# Designing a minibinder against a putative nucleotide hydrolase

How can a small helical protein cover greasy side chains while satisfying the charges and exposed backbone around them? That is the problem posed by this site on putative 2'-deoxynucleoside 5'-phosphate N-hydrolase 1 from Methanosarcinales. All structures and binding effects here are computed, not measured.

Target sequence: MKVFLSGSIRGGRELLSVYQYLCSFIVSKGHEVLSEHVADPQLENGESAMTEQEIFARDMALLEHSSCLIAEVSLPSTGVGYEICSAVQRHVPVLCLYRSGSNVSAMVLGNPHVVLWQYSTLEELDAKVLTFLISLQAEI

Starting binder: SLKELQEAEAIKEAKKAIKEIEAKGAPSNPGLAVKIVFNMLVKVGEEGVDLQDALEVFREEYKKALARKAAQ

Backbone model:
């Protein structure tokens, strides 16, 4: 499956290690992460040569080619929110993951169109991500 | 493993149910279908709900969700 992994870029990089963990786990299960740049510690440097229009077009094209969206939503991010809304409007399966104690927007927590799952440890992510990826097989 | 076998059976039955419900003219909604499959797998695998009971709930939830979408 082709996965769009969504995480905070300009809203903060505090959870970069979680994005790296998720990316590695998804690949270890035989899936492809089209948005693997979200887990790149050099992302801001790589994007400094791109216009805002180029970044937007790239990310929307990657989402369009993805079979699902997995979003880490603990950090406020307008980009993540936009990508979730875009996926929902296109009937793309969406998993939203957030850390215990995070102040997550009602636009995510109250969204009836996404799978929501709270986590406290990285190990908890394994089972939830795997169950979501297995659930995609119902639509193959 | 036993968990893997239960999941494969649940996925097989869910695919069949999705096709039957959508064949009655409901537009496909993969995002919604996957969400309801996810909830079913959690009930069977983590909560010990009987697969046939979970499939009955799945069918009702998916039909209701598609009907709400169609009414808009």
């Amino acid at each position: 499956m082709k996965v769009f992994l969504s995480g905070s870029i300009r809203g903060g990089r505090e959870l970069l290690s979680v994005y790296q963990y998720l990316c590695s786990f998804i690949v270890s299960k035989g899936h492809e992460v089209l948005s693997e740049h979200v887990a790149d510690p050099q992302l801001e440097n790589g994007e400094s040569a791109m216009t805002e229009q180029e970044i937007f077009a790239r990310d929307m094209a990657l989402l369009e080619h993805s079979s699902c969206l997995i979003a880490e939503v603990s950090l406020p991010s307008t980009g993540v929110g936009y990508e979730i809304c875009s996926a929902v409007q296109r009937h793309v399966p969406v998993l939203c993951l957030y850390r215990s104690g995070s102040n997550v927007s009602a636009m995510v927590l109250g969204n009836p169109h996404v799978v929501l799952w709270q986590y406290s440890t990285l190990e908890e992510l394994d089972a939830k991500v795997l169950t979501f990826l297995i659930s995609l097989q119902a639509e193959i | 493993s036993l968990k893997e076998l239960q999941e494969a059976e649940a996925i097989k039955e869910a695919k069949k149910a999705i096709k039957e419900i959508e064949a009655k003219g409901a537009p496909s909604n993969p995002g919604l279908a996957v969400k309801i499959v996810f909830n079913m797998l959690v009930k069977v695998g983590e909560e010990g709900v009987d697969l046939q009971d979970a499939l009955e709930v799945f069918r009702e939830e998916y039909k209701k969700a598609l009907a709400r979408k169609a009414a808009q």

Initially, the binder's second helix sets Val34 and Phe38 against a largely hydrophobic patch, while its first helix meets the target's C-terminal end. Each step changes the working design, meaning the best binder so far.

1. Is the P30R, V34I, V42E variant a tighter or looser binder than the starting design? Far looser, by prediction. Binder Pro30 and Val34 originally touch target Glu139 and the hydrophobic patch, respectively. The variant has no reliable pose, so contacts cannot explain the loss.

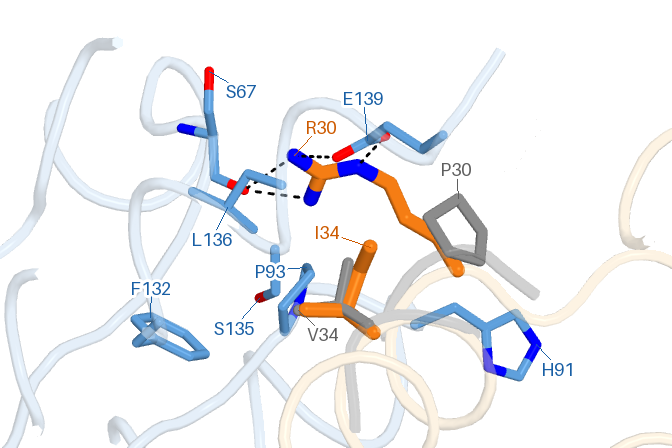
V34I and P30R near target Pro93, Leu136 and Glu139, with old side chains gray, new ones orange and target residues blue. Here and below, any dashes link polar atoms that lie close in one sampled model; the text follows the consensus of the predictions, so the two can differ.

2. Can P27D, V34I and V42E be regarded as beneficial? No, they are predicted to be very detrimental. Binder Pro27 has no lasting contact to lose, and Val42 only grazes target Trp117. With no dependable placement, the cause stays open.

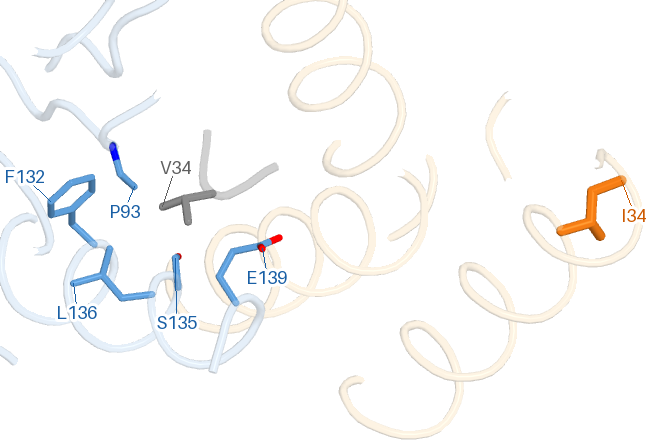
V34I, overlaid on the earlier pose, near target Pro93 and Phe132.

3. Do P30R, V34I and R59K make the binder bind better? No, predicted binding is worse. Binder Arg30 hydrogen-bonds to the backbone of target Ser67, but Ile34 trades target Phe132 for Glu139, and binder Phe38 loses its backbone hydrogen bond to target Ser135. The losses may outweigh the gains.

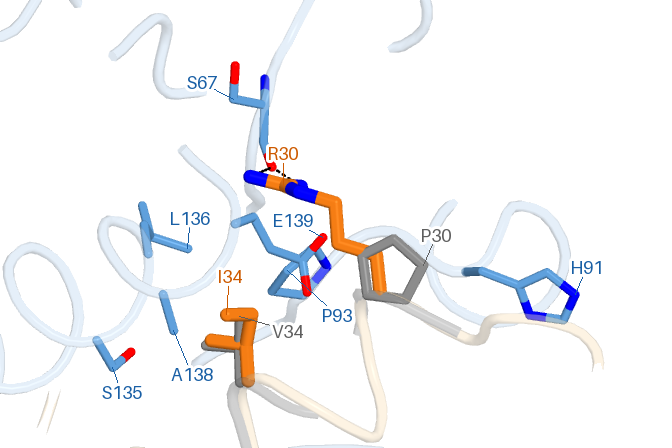
V34I and P30R near target Ser67, Pro93 and Glu139.

4. Is the I11L, I18Q, N29Y variant expected to keep, gain or lose binding? It is likely to lose a great deal. Binder Ile11 normally rests on target Ile134, Gln137 and Ala138, and Asn29 on target His91. Reshaping both might spoil the fit, though no trustworthy pose shows it.

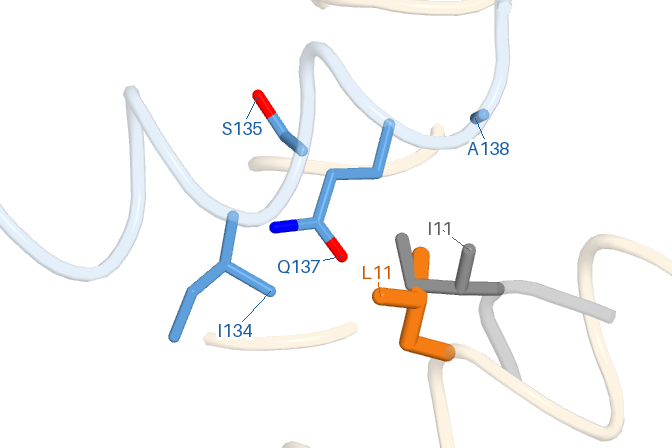
I11L near target Ile134, Gln137 and Ala138.

5. How would binding shift with N29S, F38T and K69T? It would likely weaken sharply. Binder Phe38 covers target Val115, Trp117, Thr131 and Phe132. The new arrangement is uncertain, but small, polar threonine probably cannot replace that ring.

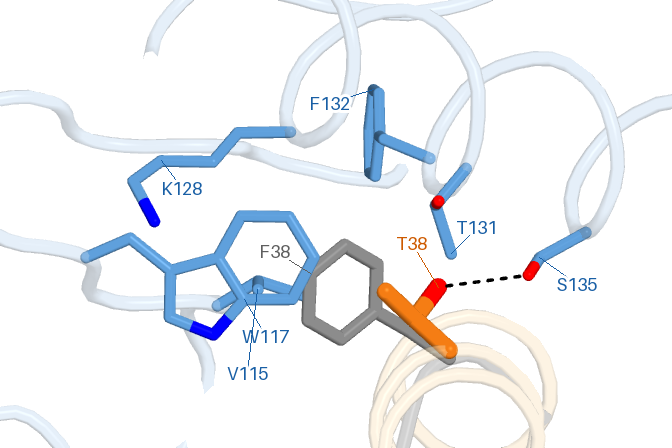
F38T near target Val115, Trp117 and Phe132.

6. Is the I18V, S28K, A67K variant tighter or looser than the working design? Looser, as modelled. Binder positions 18 and 28 give up faint contacts with the target's tail, and binder Ala33 leaves target Glu139. These small losses offer only a partial explanation.

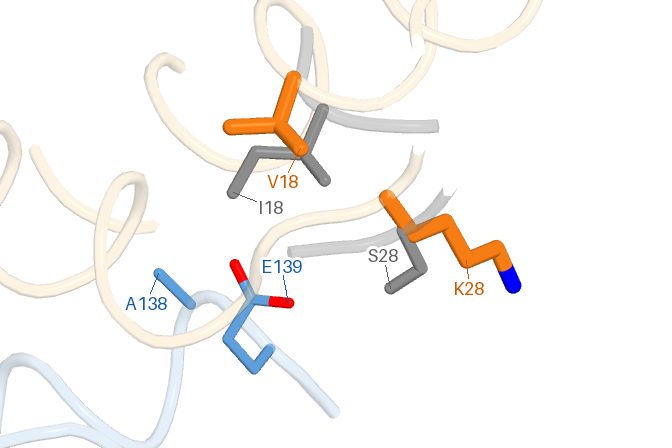
I18V and S28K with target Ala138 and Glu139.

7. Are K15R, P30D and V37T beneficial? No, computed binding falls steeply, and no clear pose emerges. Binder Pro30 adjoins target Glu139, which might repel aspartate. Binder Lys15's hydrogen bond to the backbone of target Ile140 is also at risk.

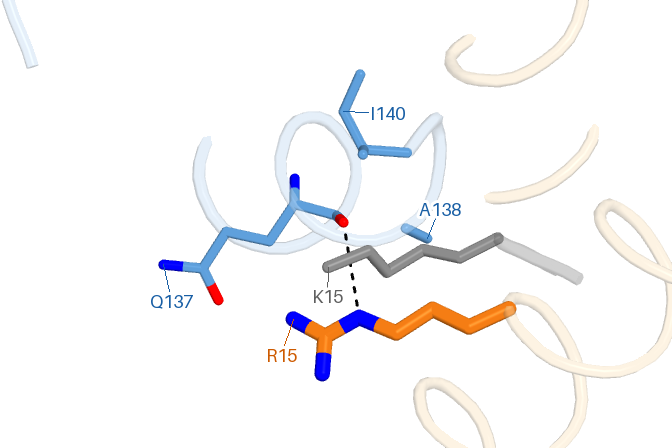
K15R near target Gln137, Ala138 and Ile140.

8. Do I18Y, V37H and L41W improve binding? No, it is predicted to be far worse. Binder Val37 sits against target Ser135 and Ala138, and Leu41 against target Thr131. Bulky rings may crowd this helix, although the variant cannot be placed reliably.

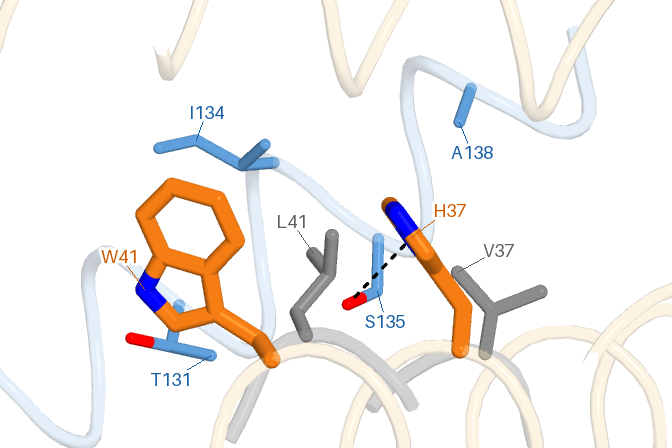
V37H and L41W near target Thr131, Ser135 and Ala138.

9. Should the E7R, P30R, V42E variant keep, gain or lose binding? It is likely to gain greatly, and becomes the working design. Where binder Val42 only brushed target Trp117, Glu42 lies against it, hydrogen-bonds to target Thr131 and forms a salt bridge with target Lys128. Binder Arg30 bonds to the backbone of target Leu136, while Arg7 makes no lasting contact. The pose shifts: binder Ile11 lets go, and Leu51 on the third helix meets target Thr131 and Ile134. Since P30R and V42E also appear in step 1, their value seems to depend on the accompanying changes.

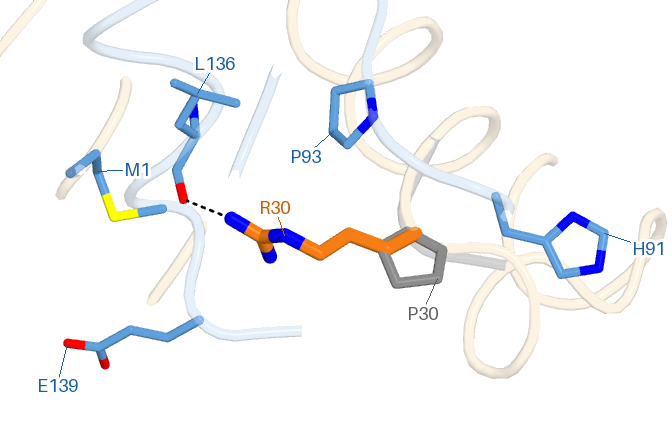
P30R near target Pro93, Leu136 and Glu139.

10. How would binding respond to V34W, R59Y and Y62N? It would probably weaken greatly. Binder Arg59 now pairs with target Glu139, and Tyr62 touches target Ile140. No convincing pose results, but tyrosine cannot keep the salt bridge, and tryptophan may overfill position 34.

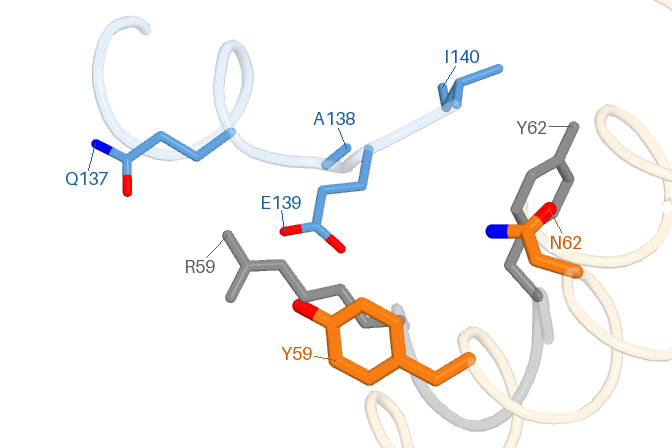
R59Y and Y62N, overlaid on the earlier pose, near target Glu139 and Ile140.

11. Is the S28K, V34I, R59K variant a tighter or looser binder? Tighter, by prediction, and all three changes carry forward. Binder Ile34 keeps target Pro93, Ser135 and Leu136 but loses Phe132. Binder Lys59 retains the salt bridge without arginine's bond to the target Gln137 backbone, and Lys28 only skims target His91. These contacts do not explain the gain. Each change appeared in an earlier losing variant, so the shifted pose may matter.

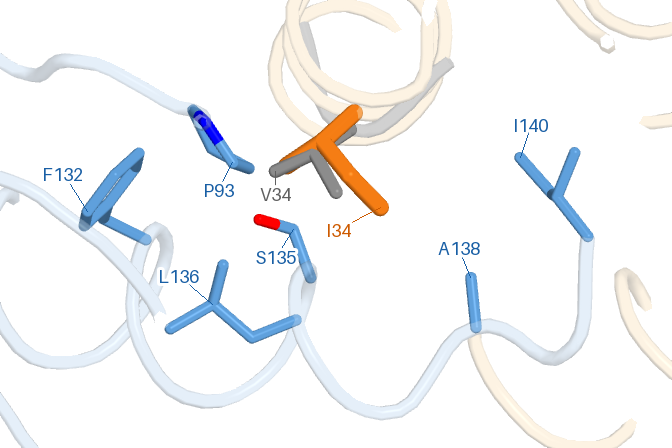
V34I near target Pro93, Ser135 and Leu136.

12. Can N29L, F38H and L55Q be counted as helpful? No, they are predicted to be very harmful. Binder Phe38 covers the hydrophobic patch, and Leu55 meets target Ile134, Gln137 and Ala138. More polar replacements probably bury poorly, though their placement is unresolved.

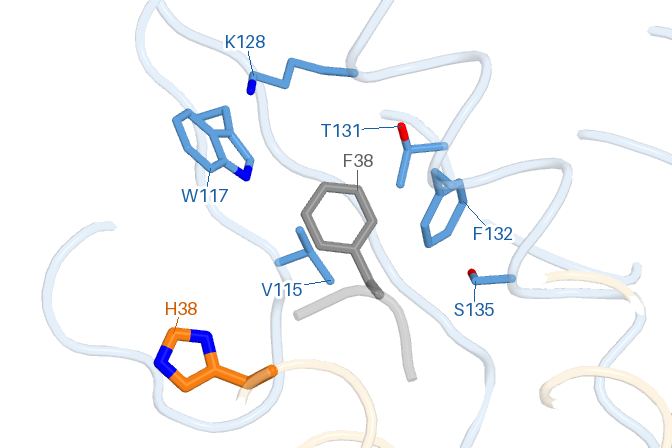
F38H, overlaid on the earlier pose, near target Val115, Trp117 and Phe132.

13. Do P27D, A33G and L55V strengthen binding? No, modelled binding drops sharply, with no settled pose. Glycine removes the methyl group that binder Ala33 rests on target Ile140 and may loosen the helix. Valine may fall short of Leu55's partners.

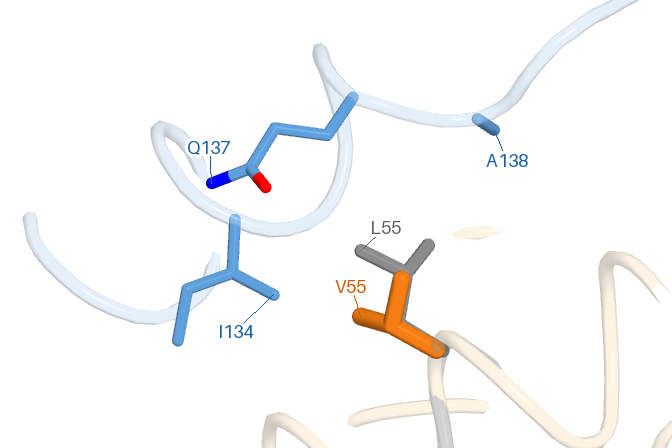
L55V, overlaid on the earlier pose, near target Ile134, Gln137 and Ala138.

14. Is binding kept, gained or lost with I34G, K35E and K59L? Much is likely lost. Binder Lys35 hydrogen-bonds to the backbone of target Pro112 and Val114, and a glutamate side chain cannot donate such bonds. Binder Ile34's packing and Lys59's charge also go. Without a credible pose, all three remain suspects.

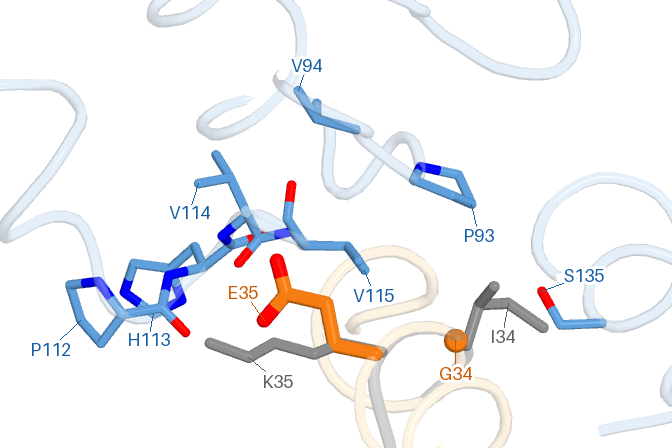
K35E and I34G, overlaid on the earlier pose, near target Pro93, Pro112 and Val114.

15. How would binding shift with L32V, I34G and F58V? It would likely weaken severely. Binder Phe58 contacts target Ala138 and Ile140. Shrinking it along with Ile34 plausibly hollows out the interface, although the resulting structure is uncertain.

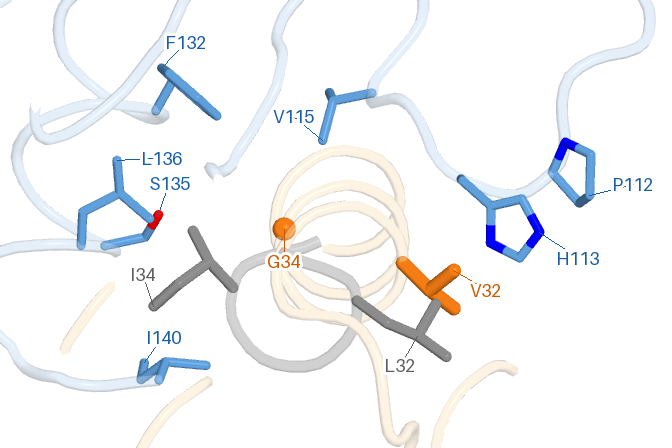
I34G and L32V near target Pro112, Ser135 and Leu136.

16. Is the L32F, L41V, L55F variant tighter or looser? Far looser, as computed. Binder Val41 loses leucine's hold on target Thr131, Ile134 and Ser135, while Phe55 moves toward target Leu130 and Thr131. The binder shifts and loses hydrogen bonds to target His91 and Leu136, for which new contacts around target Trp117 apparently cannot compensate.

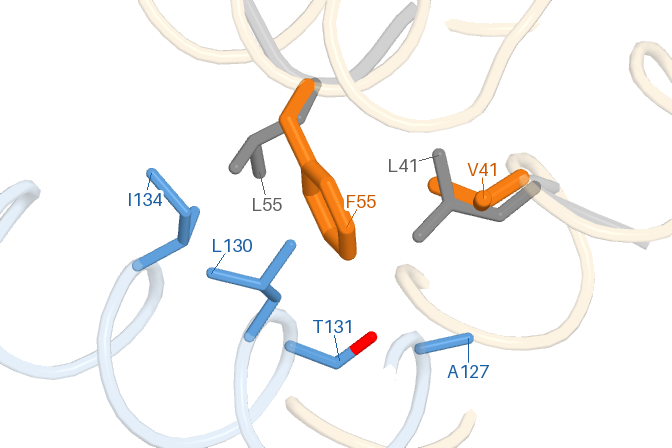
L55F and L41V near target Leu130, Thr131 and Ile134, with the old binder overlaid on the new pose.

17. Are E42R, L51R and K59R good for engaging the target? No, they are predicted to be detrimental. Binder Arg42 still touches target Trp117 but loses the Lys128 salt bridge and Thr131 hydrogen bond. Binder Arg51 and Arg59 keep their positions' partners, making the charge reversal the likeliest cause, though it is not tested alone.

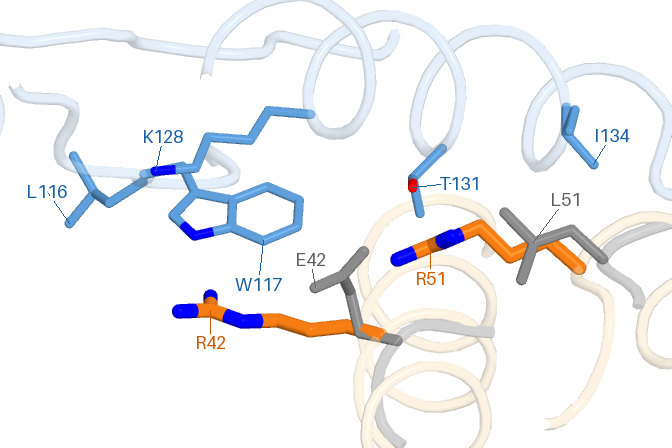
E42R and L51R near target Trp117, Lys128 and Thr131.

18. Do K28R, F38R and Q52S make binding better? No, it is expected to be much worse. Binder Lys28 and Gln52 hardly reach the target, so suspicion falls on putting a charge in Phe38's hydrophobic seat. No firm pose confirms this.

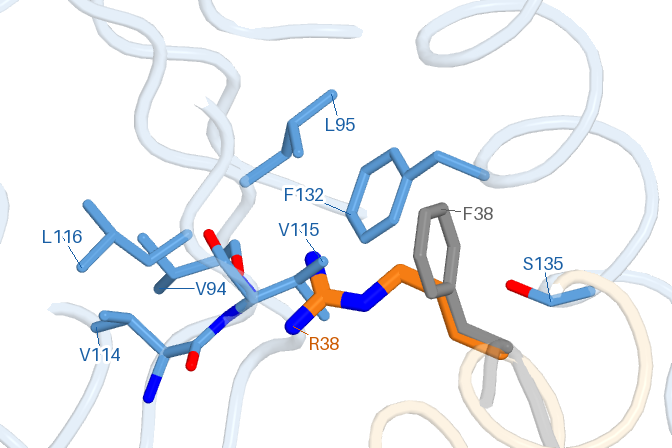
F38R, overlaid on the earlier pose, near target Val115 and Phe132.

19. Is the P27M, G31Q, L32V variant expected to keep, gain or lose binding? It is likely to lose heavily. Binder Gln31 bonds to the backbone of target Val88 and Val92, but glycine's backbone-to-backbone bond with target His91 disappears, as does binder Asn29's contact there. A side chain may obstruct this close approach.

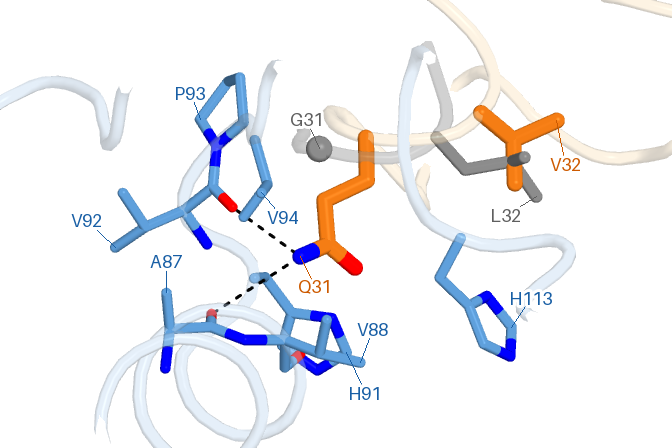
G31Q and L32V near target Val88, His91 and Val92.

The best design overall comes from step 11. It carries E7R, S28K, P30R, V34I, V42E and R59K, and is predicted to bind far better than the start.

Final binder: SLKELQRAEAIKEAKKAIKEIEAKGAPKNRGLAIKIVFNMLEKVGEEGVDLQDALEVFKEEYKKALARKAAQ

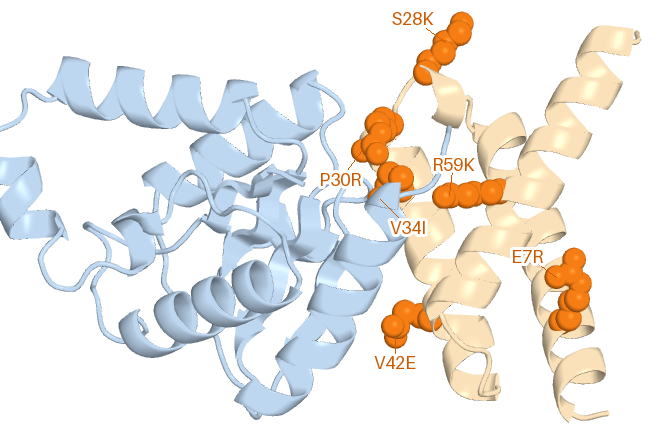
The final complex, with the target pale blue, the binder pale orange and changed side chains as orange spheres.

The predictions favor a hydrophobic centre on the binder's second helix: Phe38 over target Val115, Trp117 and Phe132, with medium-sized aliphatic residues at 34, 37 and 41. On the third helix, Leu51, Leu55, Phe58 and Tyr62 extend the packing along the target's last helix and tail.

Around that centre they favor matched charges, with binder Glu42 facing target Lys128 and binder Lys59 facing target Glu139. Binder Arg30 and Lys35 supply hydrogen bonds to exposed target backbone, and Gly31 lies close against target His91.

They disfavor polar or charged replacements for Phe38, glycine or tryptophan at 34, resized residues at 41 and 55, charge reversal at 35 or 42, and glutamine at 31. Because the changes always come in groups, each preference remains an inference.